User: What surface of the target does this nanobody cover? The target is a SnoaL-like domain-containing protein from Alphaproteobacteria.

Target sequence: MSTPNSATISAFIHAQVQAWNQRDKKAFLAAYRKIAPGKLTIEYVGRSAPADGWAVLEQMWENTNAIVDIEEVLLSVNGSEAACHNINHMPSRDLKIHTVELYAFDGDDVNVRYFINNN

Starting binder: EVQLVESGGGLVQPGGSLRLSCAASGRTFSIFSMGWFRQAPGKGRELVASIMVVYGIPYYPDSVEGRFTISRDNAKRMVYLQMNSLRAEDTAVYYCAASTKGDDEESYEYWGQGTQVTVSS

Here is the predicted structure of the unmutated complex.
Amino acid sequence: MSTPNSATISAFIHAQVQAWNQRDKKAFLAAYRKIAPGKLTIEYVGRSAPADGWAVLEQMWENTNAIVDIEEVLLSVNGSEAACHNINHMPSRDLKIHTVELYAFDGDDVNVRYFINNN
Amino acid sequence: EVQLVESGGGLVQPGGSLRLSCAASGRTFSIFSMGWFRQAPGKGRELVASIMVVYGIPYYPDSVEGRFTISRDNAKRMVYLQMNSLRAEDTAVYYCAASTKGDDEESYEYWGQGTQVTVSS
């Protein structure tokens, strides 16, 4: 079991955002496969139960990649956990959607919890 | 496949209220946006409300703003349209629709069979 170190976690966070903004689905999924060779679980807190993260990533891509750009605002990595504040820009609707995203890394497994702020 | 079933249509007096319901089934996790469209006789189909289901963000065109409210029940996989202060020009067949890609009106791929709303004295 090799839980990733903080440098690897930081590199993952930036790489998946870069791939998203470049509309590069292969690079986006590859970043997740590299950091989560085991189980990936994703939850929209308060809106969905935790689910198979691979299915969630595919739907996230299909639903929004074409219309959303991600701005990284803050990344904090401490031990085997990361917390991100991102802004999802949806220019077609003149919207900025703030998210807080919590990542927990345990060996080959990754758990992601998304908090969506929709004032 | 996504299946949509509308209910709640009927006859109502001007100034009255009505709540439409849309039950979604099938691959509901793939839905990005749900909307209500209406079509009056001799007219084109027009959007009256939509909601980005993951984000919970509604959208209303100017013609219905303030009178109609779209809402969602995640646990029941239901979307509702609350229609208040109904007028004769609201008479139409109302359709529930769903999109798996974006929320442009052209992106709605799945449609219910419609429910009739009639506003007359």

Model: It covers a hydrophobic patch of target strand residues Y44, M90, L95, I97 and I116, along with Q59, N63, T64 and R93 in helices and R47 and I67 in loops. Numbering is sequential along each chain, with no antibody scheme. All structures and outcomes here are computed rather than measured. Each trial is compared with the best design so far, the parent sequence.

User: Does the first trial, S30V with Y55I, strengthen binding?

Model: No, predicted binding gets weaker. Binder S30 in CDR1 only grazes target Q59 and N63, but Y55 in CDR2 lies against target T64, M90, I97 and I116 and has a backbone hydrogen bond with R47. The variant has no reliable pose. Isoleucine may cover that patch poorly, though either mutation could be responsible.

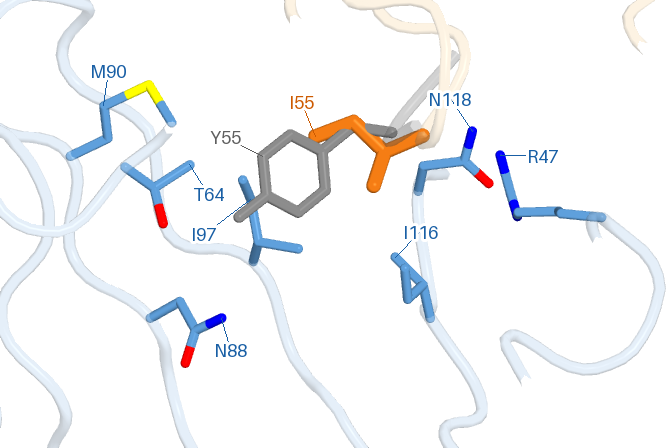
Y55I on the parent's pose near target M90, I97 and I116, with the old side chain gray, the new one orange and target residues blue. Each close-up shows one of several predicted models, with close polar atoms joined by dashes; some don't hold up in repeat predictions, and the text doesn't count them.

User: Would F32L with I57T disrupt binding?

Model: Yes, the prediction is weaker binding, with no dependable pose. Binder F32 in CDR1 rests against target N63, T64 and I67, while I57 in CDR2 meets L95 and I97. Both replacements are smaller and threonine is polar, so lost hydrophobic contact is a plausible cause.

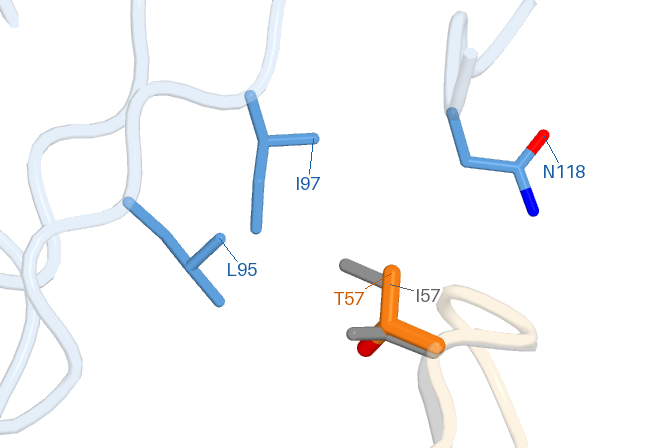
I57T on the parent's pose, beside target L95 and I97.

User: Is F32Y with Y55T bad news?

Model: Yes, predicted binding falls sharply, and the binder's placement becomes uncertain. F32Y adds a hydroxyl to the ring beside target I67, while Y55T leaves a short polar side chain facing M90, I97 and I116. Either could spoil the fit.

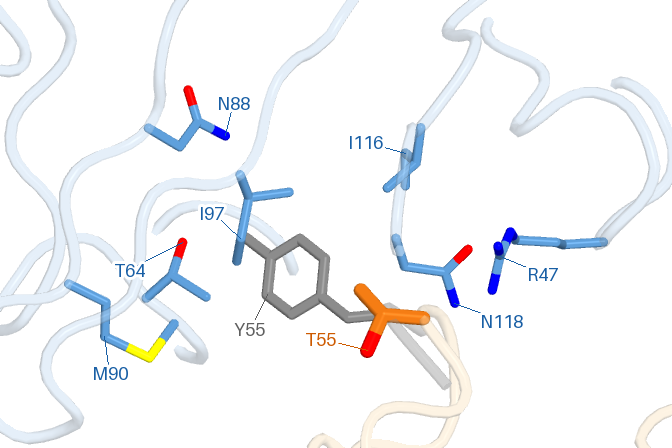
Y55T on the parent's pose, near target M90, I97 and I116.

User: Does V54Y with Y55I strengthen binding?

Model: No, it is expected to weaken. Binder V54 in CDR2 touches target Y44 and has a backbone hydrogen bond with R47. Tyrosine might crowd that spot, but position 55 also loses its ring, and no clear pose emerges to tell these effects apart.

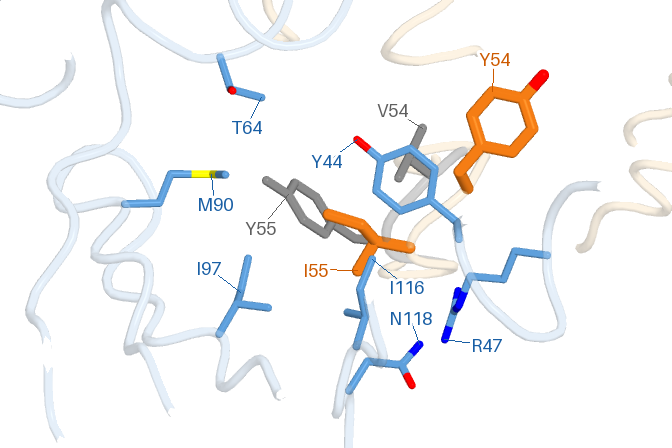
V54Y and Y55I on the parent's pose, near target Y44, R47 and I97.

User: Would Y55F alone disrupt binding?

Model: No, predicted binding looks undisturbed, and the parent sequence stays. Phenylalanine keeps the contacts with target T64, M90, I97 and I116, although the pose changes and the backbone hydrogen bond moves from R47 to N63. This suggests that the ring matters more than the hydroxyl.

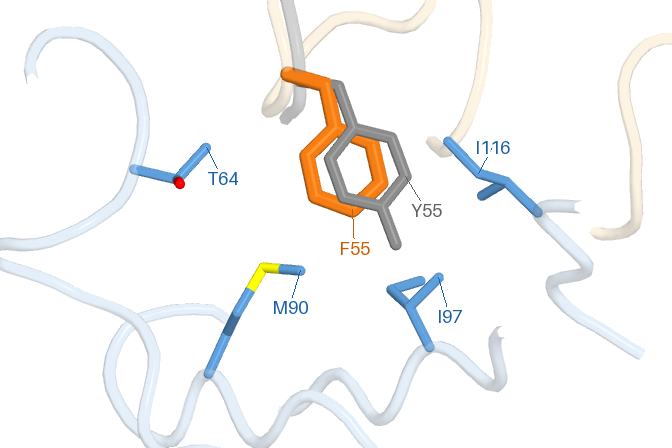
Y55F, with the parent laid onto the new pose, near target T64, M90, I97 and I116.

User: Is G56L with I57W bad news?

Model: Yes, computed binding drops and the pose is unresolved. Binder G56 in CDR2 only brushes target R47 and N118, while I57 already meets L95 and I97. The added bulk may not fit, or the loop may need glycine's flexibility.

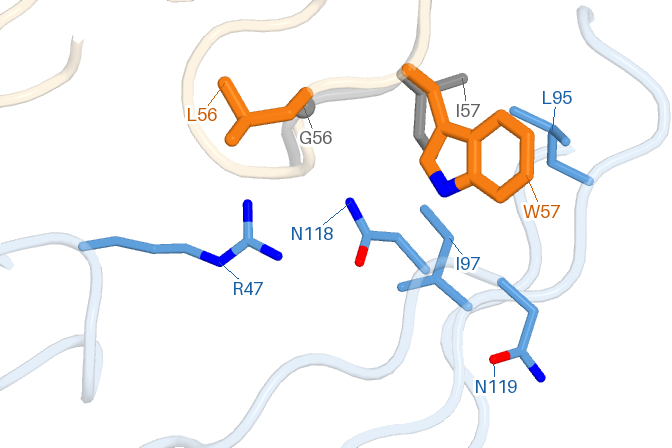
G56L and I57W on the parent's pose, near target R47, L95, I97 and N118.

User: Does Y55L with G56T strengthen binding?

Model: No, the prediction is much weaker, with no trustworthy pose. Leucine is hydrophobic but lacks the flat face that binder Y55 presents to target M90, I97 and I116. Branched threonine also restricts the backbone next door, so both may contribute.

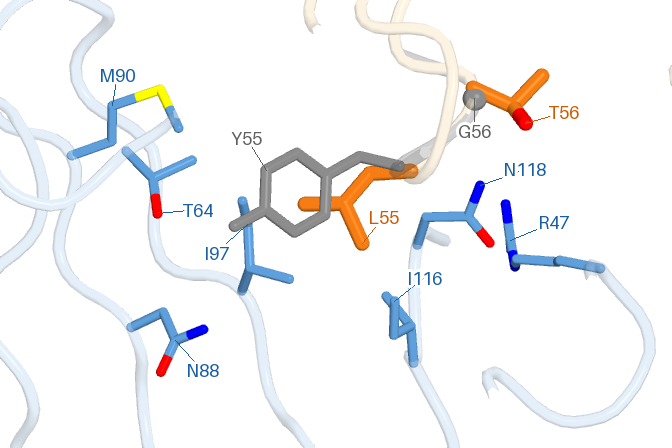
Y55L and G56T on the parent's pose, near target R47, M90, I97 and I116.

User: Would S30N disrupt binding?

Model: Yes, predicted binding weakens. Binder S30 makes only glancing contact with target Q59 and N63, and the asparagine variant cannot be placed with confidence. Such light contacts do not explain the loss.

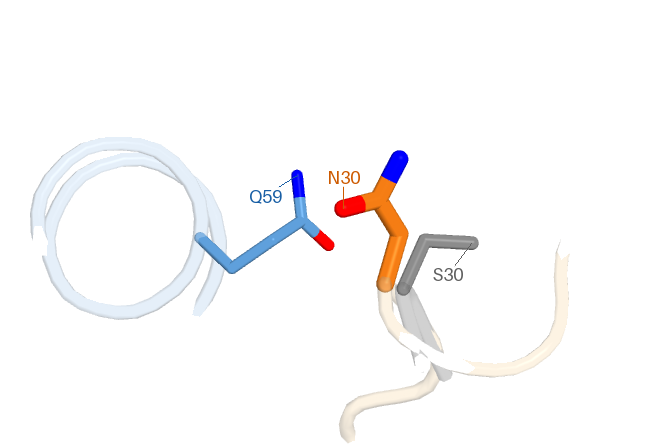
S30N on the parent's pose, beside target Q59.

User: Is Y55R bad news?

Model: Yes, it brings a large predicted loss and leaves the pose in doubt. This single mutation swaps the binder's ring for a flexible, positive side chain. That probably suits neither the hydrophobic patch of target M90, I97 and I116 nor the nearby positive R47.

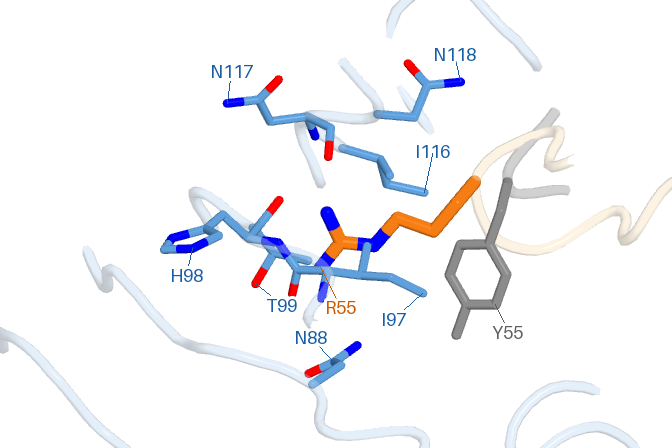
Y55R on the parent's pose, near target N88, I97, I116 and N118.

User: Does D103E strengthen binding?

Model: No, modelled binding gets weaker. Binder D103 in CDR3 forms a salt bridge with target R93, and the variant has no convincing pose. Glutamate keeps the charge but is one carbon longer, so geometry seems to matter here.

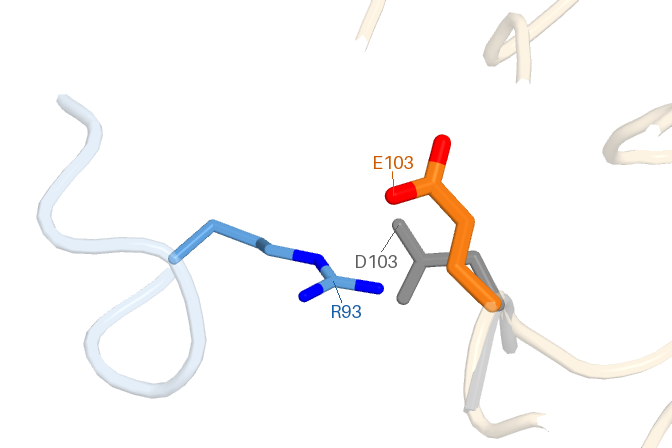
D103E on the parent's pose, beside target R93.

User: Would V54I with K101R disrupt binding?

Model: No, it enhances predicted binding, and this becomes the parent sequence. Binder I54 keeps valine's contact with target Y44 and its backbone bond with R47. In CDR3, K101 hardly reaches target E62, whereas R101 forms a salt bridge with it. Binder S30 and T100 gain backbone hydrogen bonds with target N63, while Y55 loses contact with T64. The new charge pair may help, but neither mutation is tested alone.

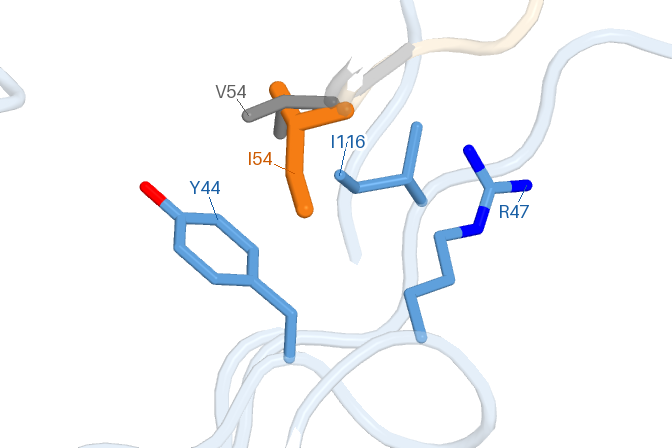
V54I beside target Y44, R47 and I116.

User: Is S99E with D104E bad news?

Model: No, the prediction is good news, and both mutations join the parent sequence. Neither CDR3 position had a steady target contact before. Now binder E99 forms a salt bridge with target R93, and E104 rests against S92. Binder D103 gives up its salt bridge with R93, and binder Y59 also loses touch with that arginine. The longer side chains may reach this helix better, though their separate shares are unknown.

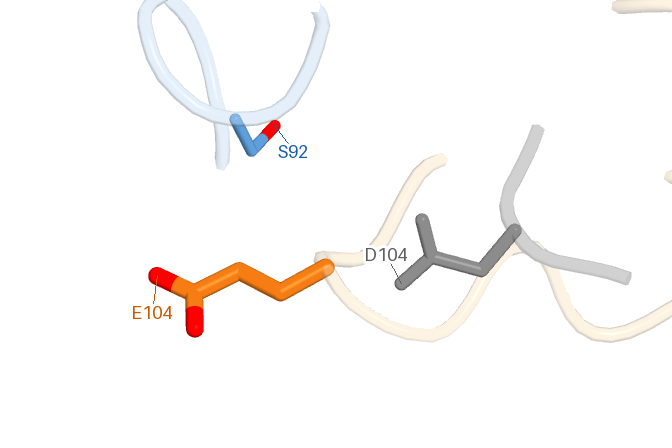
D104E, with the earlier binder laid onto the new pose, beside target S92.

User: Does F32T with E104N strengthen binding?

Model: No, predicted binding is far weaker, with no settled pose. The binder loses the ring that meets target N63, T64 and I67, along with the length and charge of the side chain touching S92. Small, polar threonine seems a poor substitute for the ring, but its effect is not isolated.

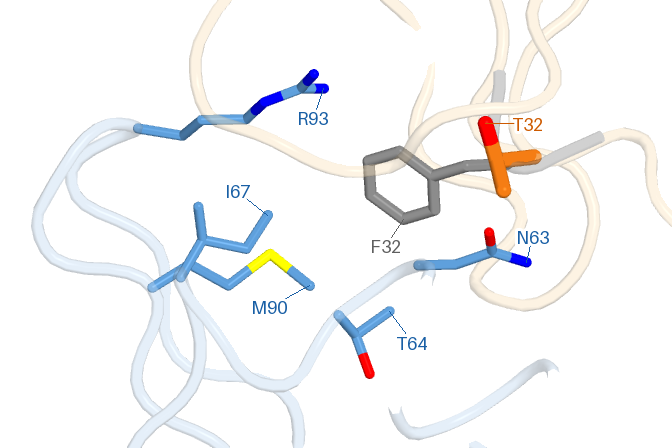
F32T near target N63, T64, I67 and M90.

User: Would G56D with I57V disrupt binding?

Model: Yes, expected binding declines. Binder D56 gains a backbone hydrogen bond with target N118, which glycine only skimmed. However, the shorter V57 keeps target L95 but loses I97, and binder Y55 loses I116. The new bond apparently does not make up for the thinner hydrophobic contact.

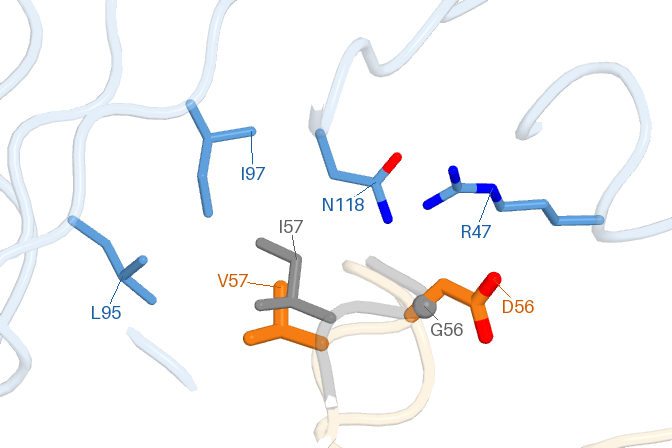
G56D and I57V near target R47, L95, I97 and N118.

User: Is E106V bad news?

Model: No, the prediction is neither good nor bad, so the parent sequence keeps E106. This CDR3 glutamate lies against target R93 and forms a salt bridge with it, while valine makes no lasting target contact. The bridge appears dispensable, perhaps because binder E99 already pairs with R93.

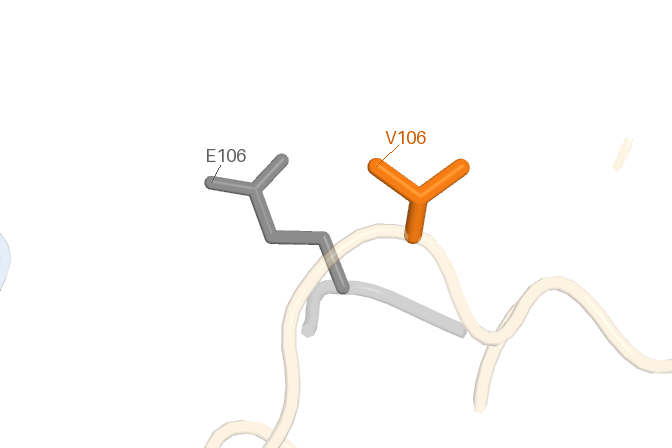
E106V, with the parent laid onto the new pose and no target residue close enough to be drawn.

User: Does F32L with E99D strengthen binding?

Model: No, computed binding drops steeply, and no reliable pose remains. Leucine removes the binder's ring from target N63, T64 and I67, and aspartate may be too short to keep E99's salt bridge with R93. Either or both could account for the drop.

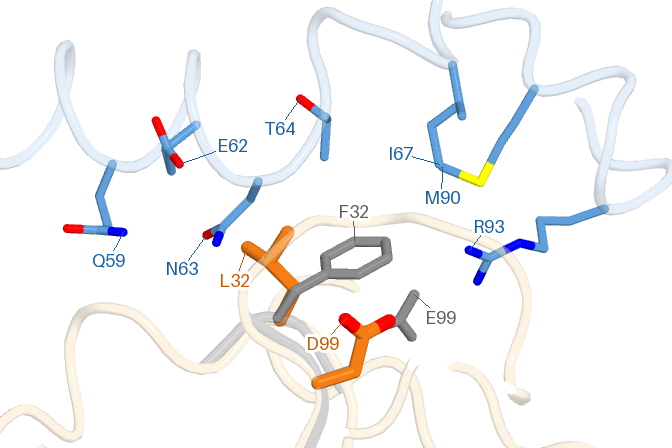
F32L and E99D on the parent's pose, near target N63, T64, I67 and R93.

User: Would M52Y disrupt binding?

Model: No, it enhances predicted binding and is carried forward. In the parent sequence, binder M52 in CDR2 touches target M90. Tyrosine instead lies against R93 and L95 and hydrogen bonds with R93, while binder I57 loses contact with target I97. A ring with a polar tip probably suits this boundary between hydrophobic and charged surface.

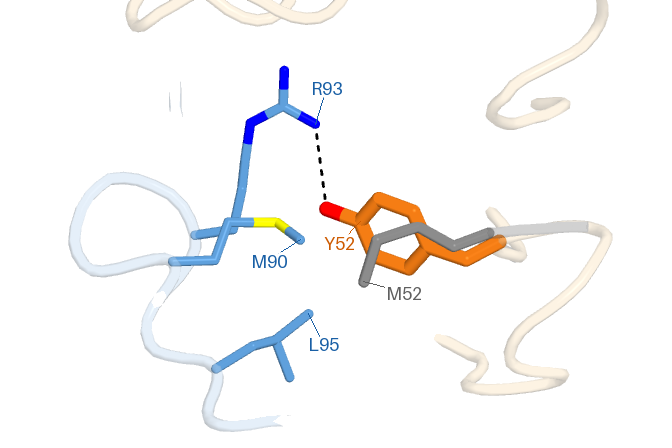
M52Y beside target M90, R93 and L95.

User: Which design is best overall?

Model: The one carrying M52Y, V54I, S99E, K101R and D104E. It is predicted to bind far better than the starting binder, and its interface is modelled with confidence.

Final binder: EVQLVESGGGLVQPGGSLRLSCAASGRTFSIFSMGWFRQAPGKGRELVASIYVIYGIPYYPDSVEGRFTISRDNAKRMVYLQMNSLRAEDTAVYYCAAETRGDEEESYEYWGQGTQVTVSS

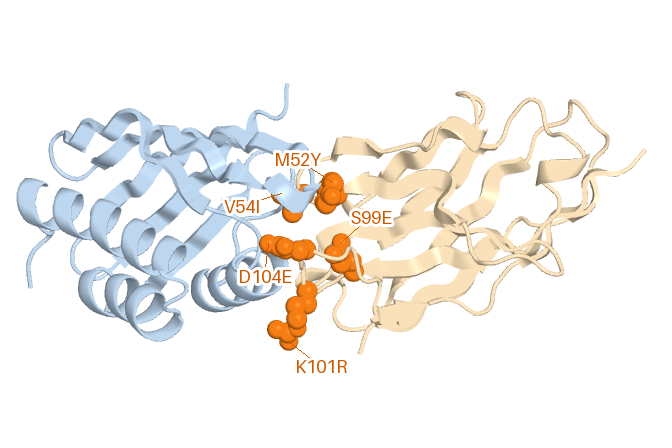
The whole final complex, with the target pale blue, the binder pale orange and the side chains that differ from the start as orange spheres.

User: What does this target want from a binder?

Model: The predictions favor aromatic rings over its hydrophobic center. Binder position 55 covers target M90, I97 and I116, and tyrosine and phenylalanine do about equally well there. Binder F32 meets target N63, T64, I67 and M90, and Y52 links L95 with R93. Isoleucines at binder positions 54 and 57 add contact with target Y44 and L95.

At the polar edge, the predictions favor opposite charges with enough reach: binder E99 for target R93 and R101 for E62, with E104 against S92. Each comes from a paired change, so individual credit is uncertain. Backbone hydrogen bonds with target R47 and N63 complete the fit, while binder E106 seems optional.

They disfavor arginine at binder position 55 and, in the starting design, S30N and D103E. Every variant that removes the ring at 55 or replaces F32, G56 or I57 also fares worse, although most of that evidence comes from paired mutations. The safest course in these predictions is to keep the rings, the glycine and the hydrophobic side chains, and to match the charges around them.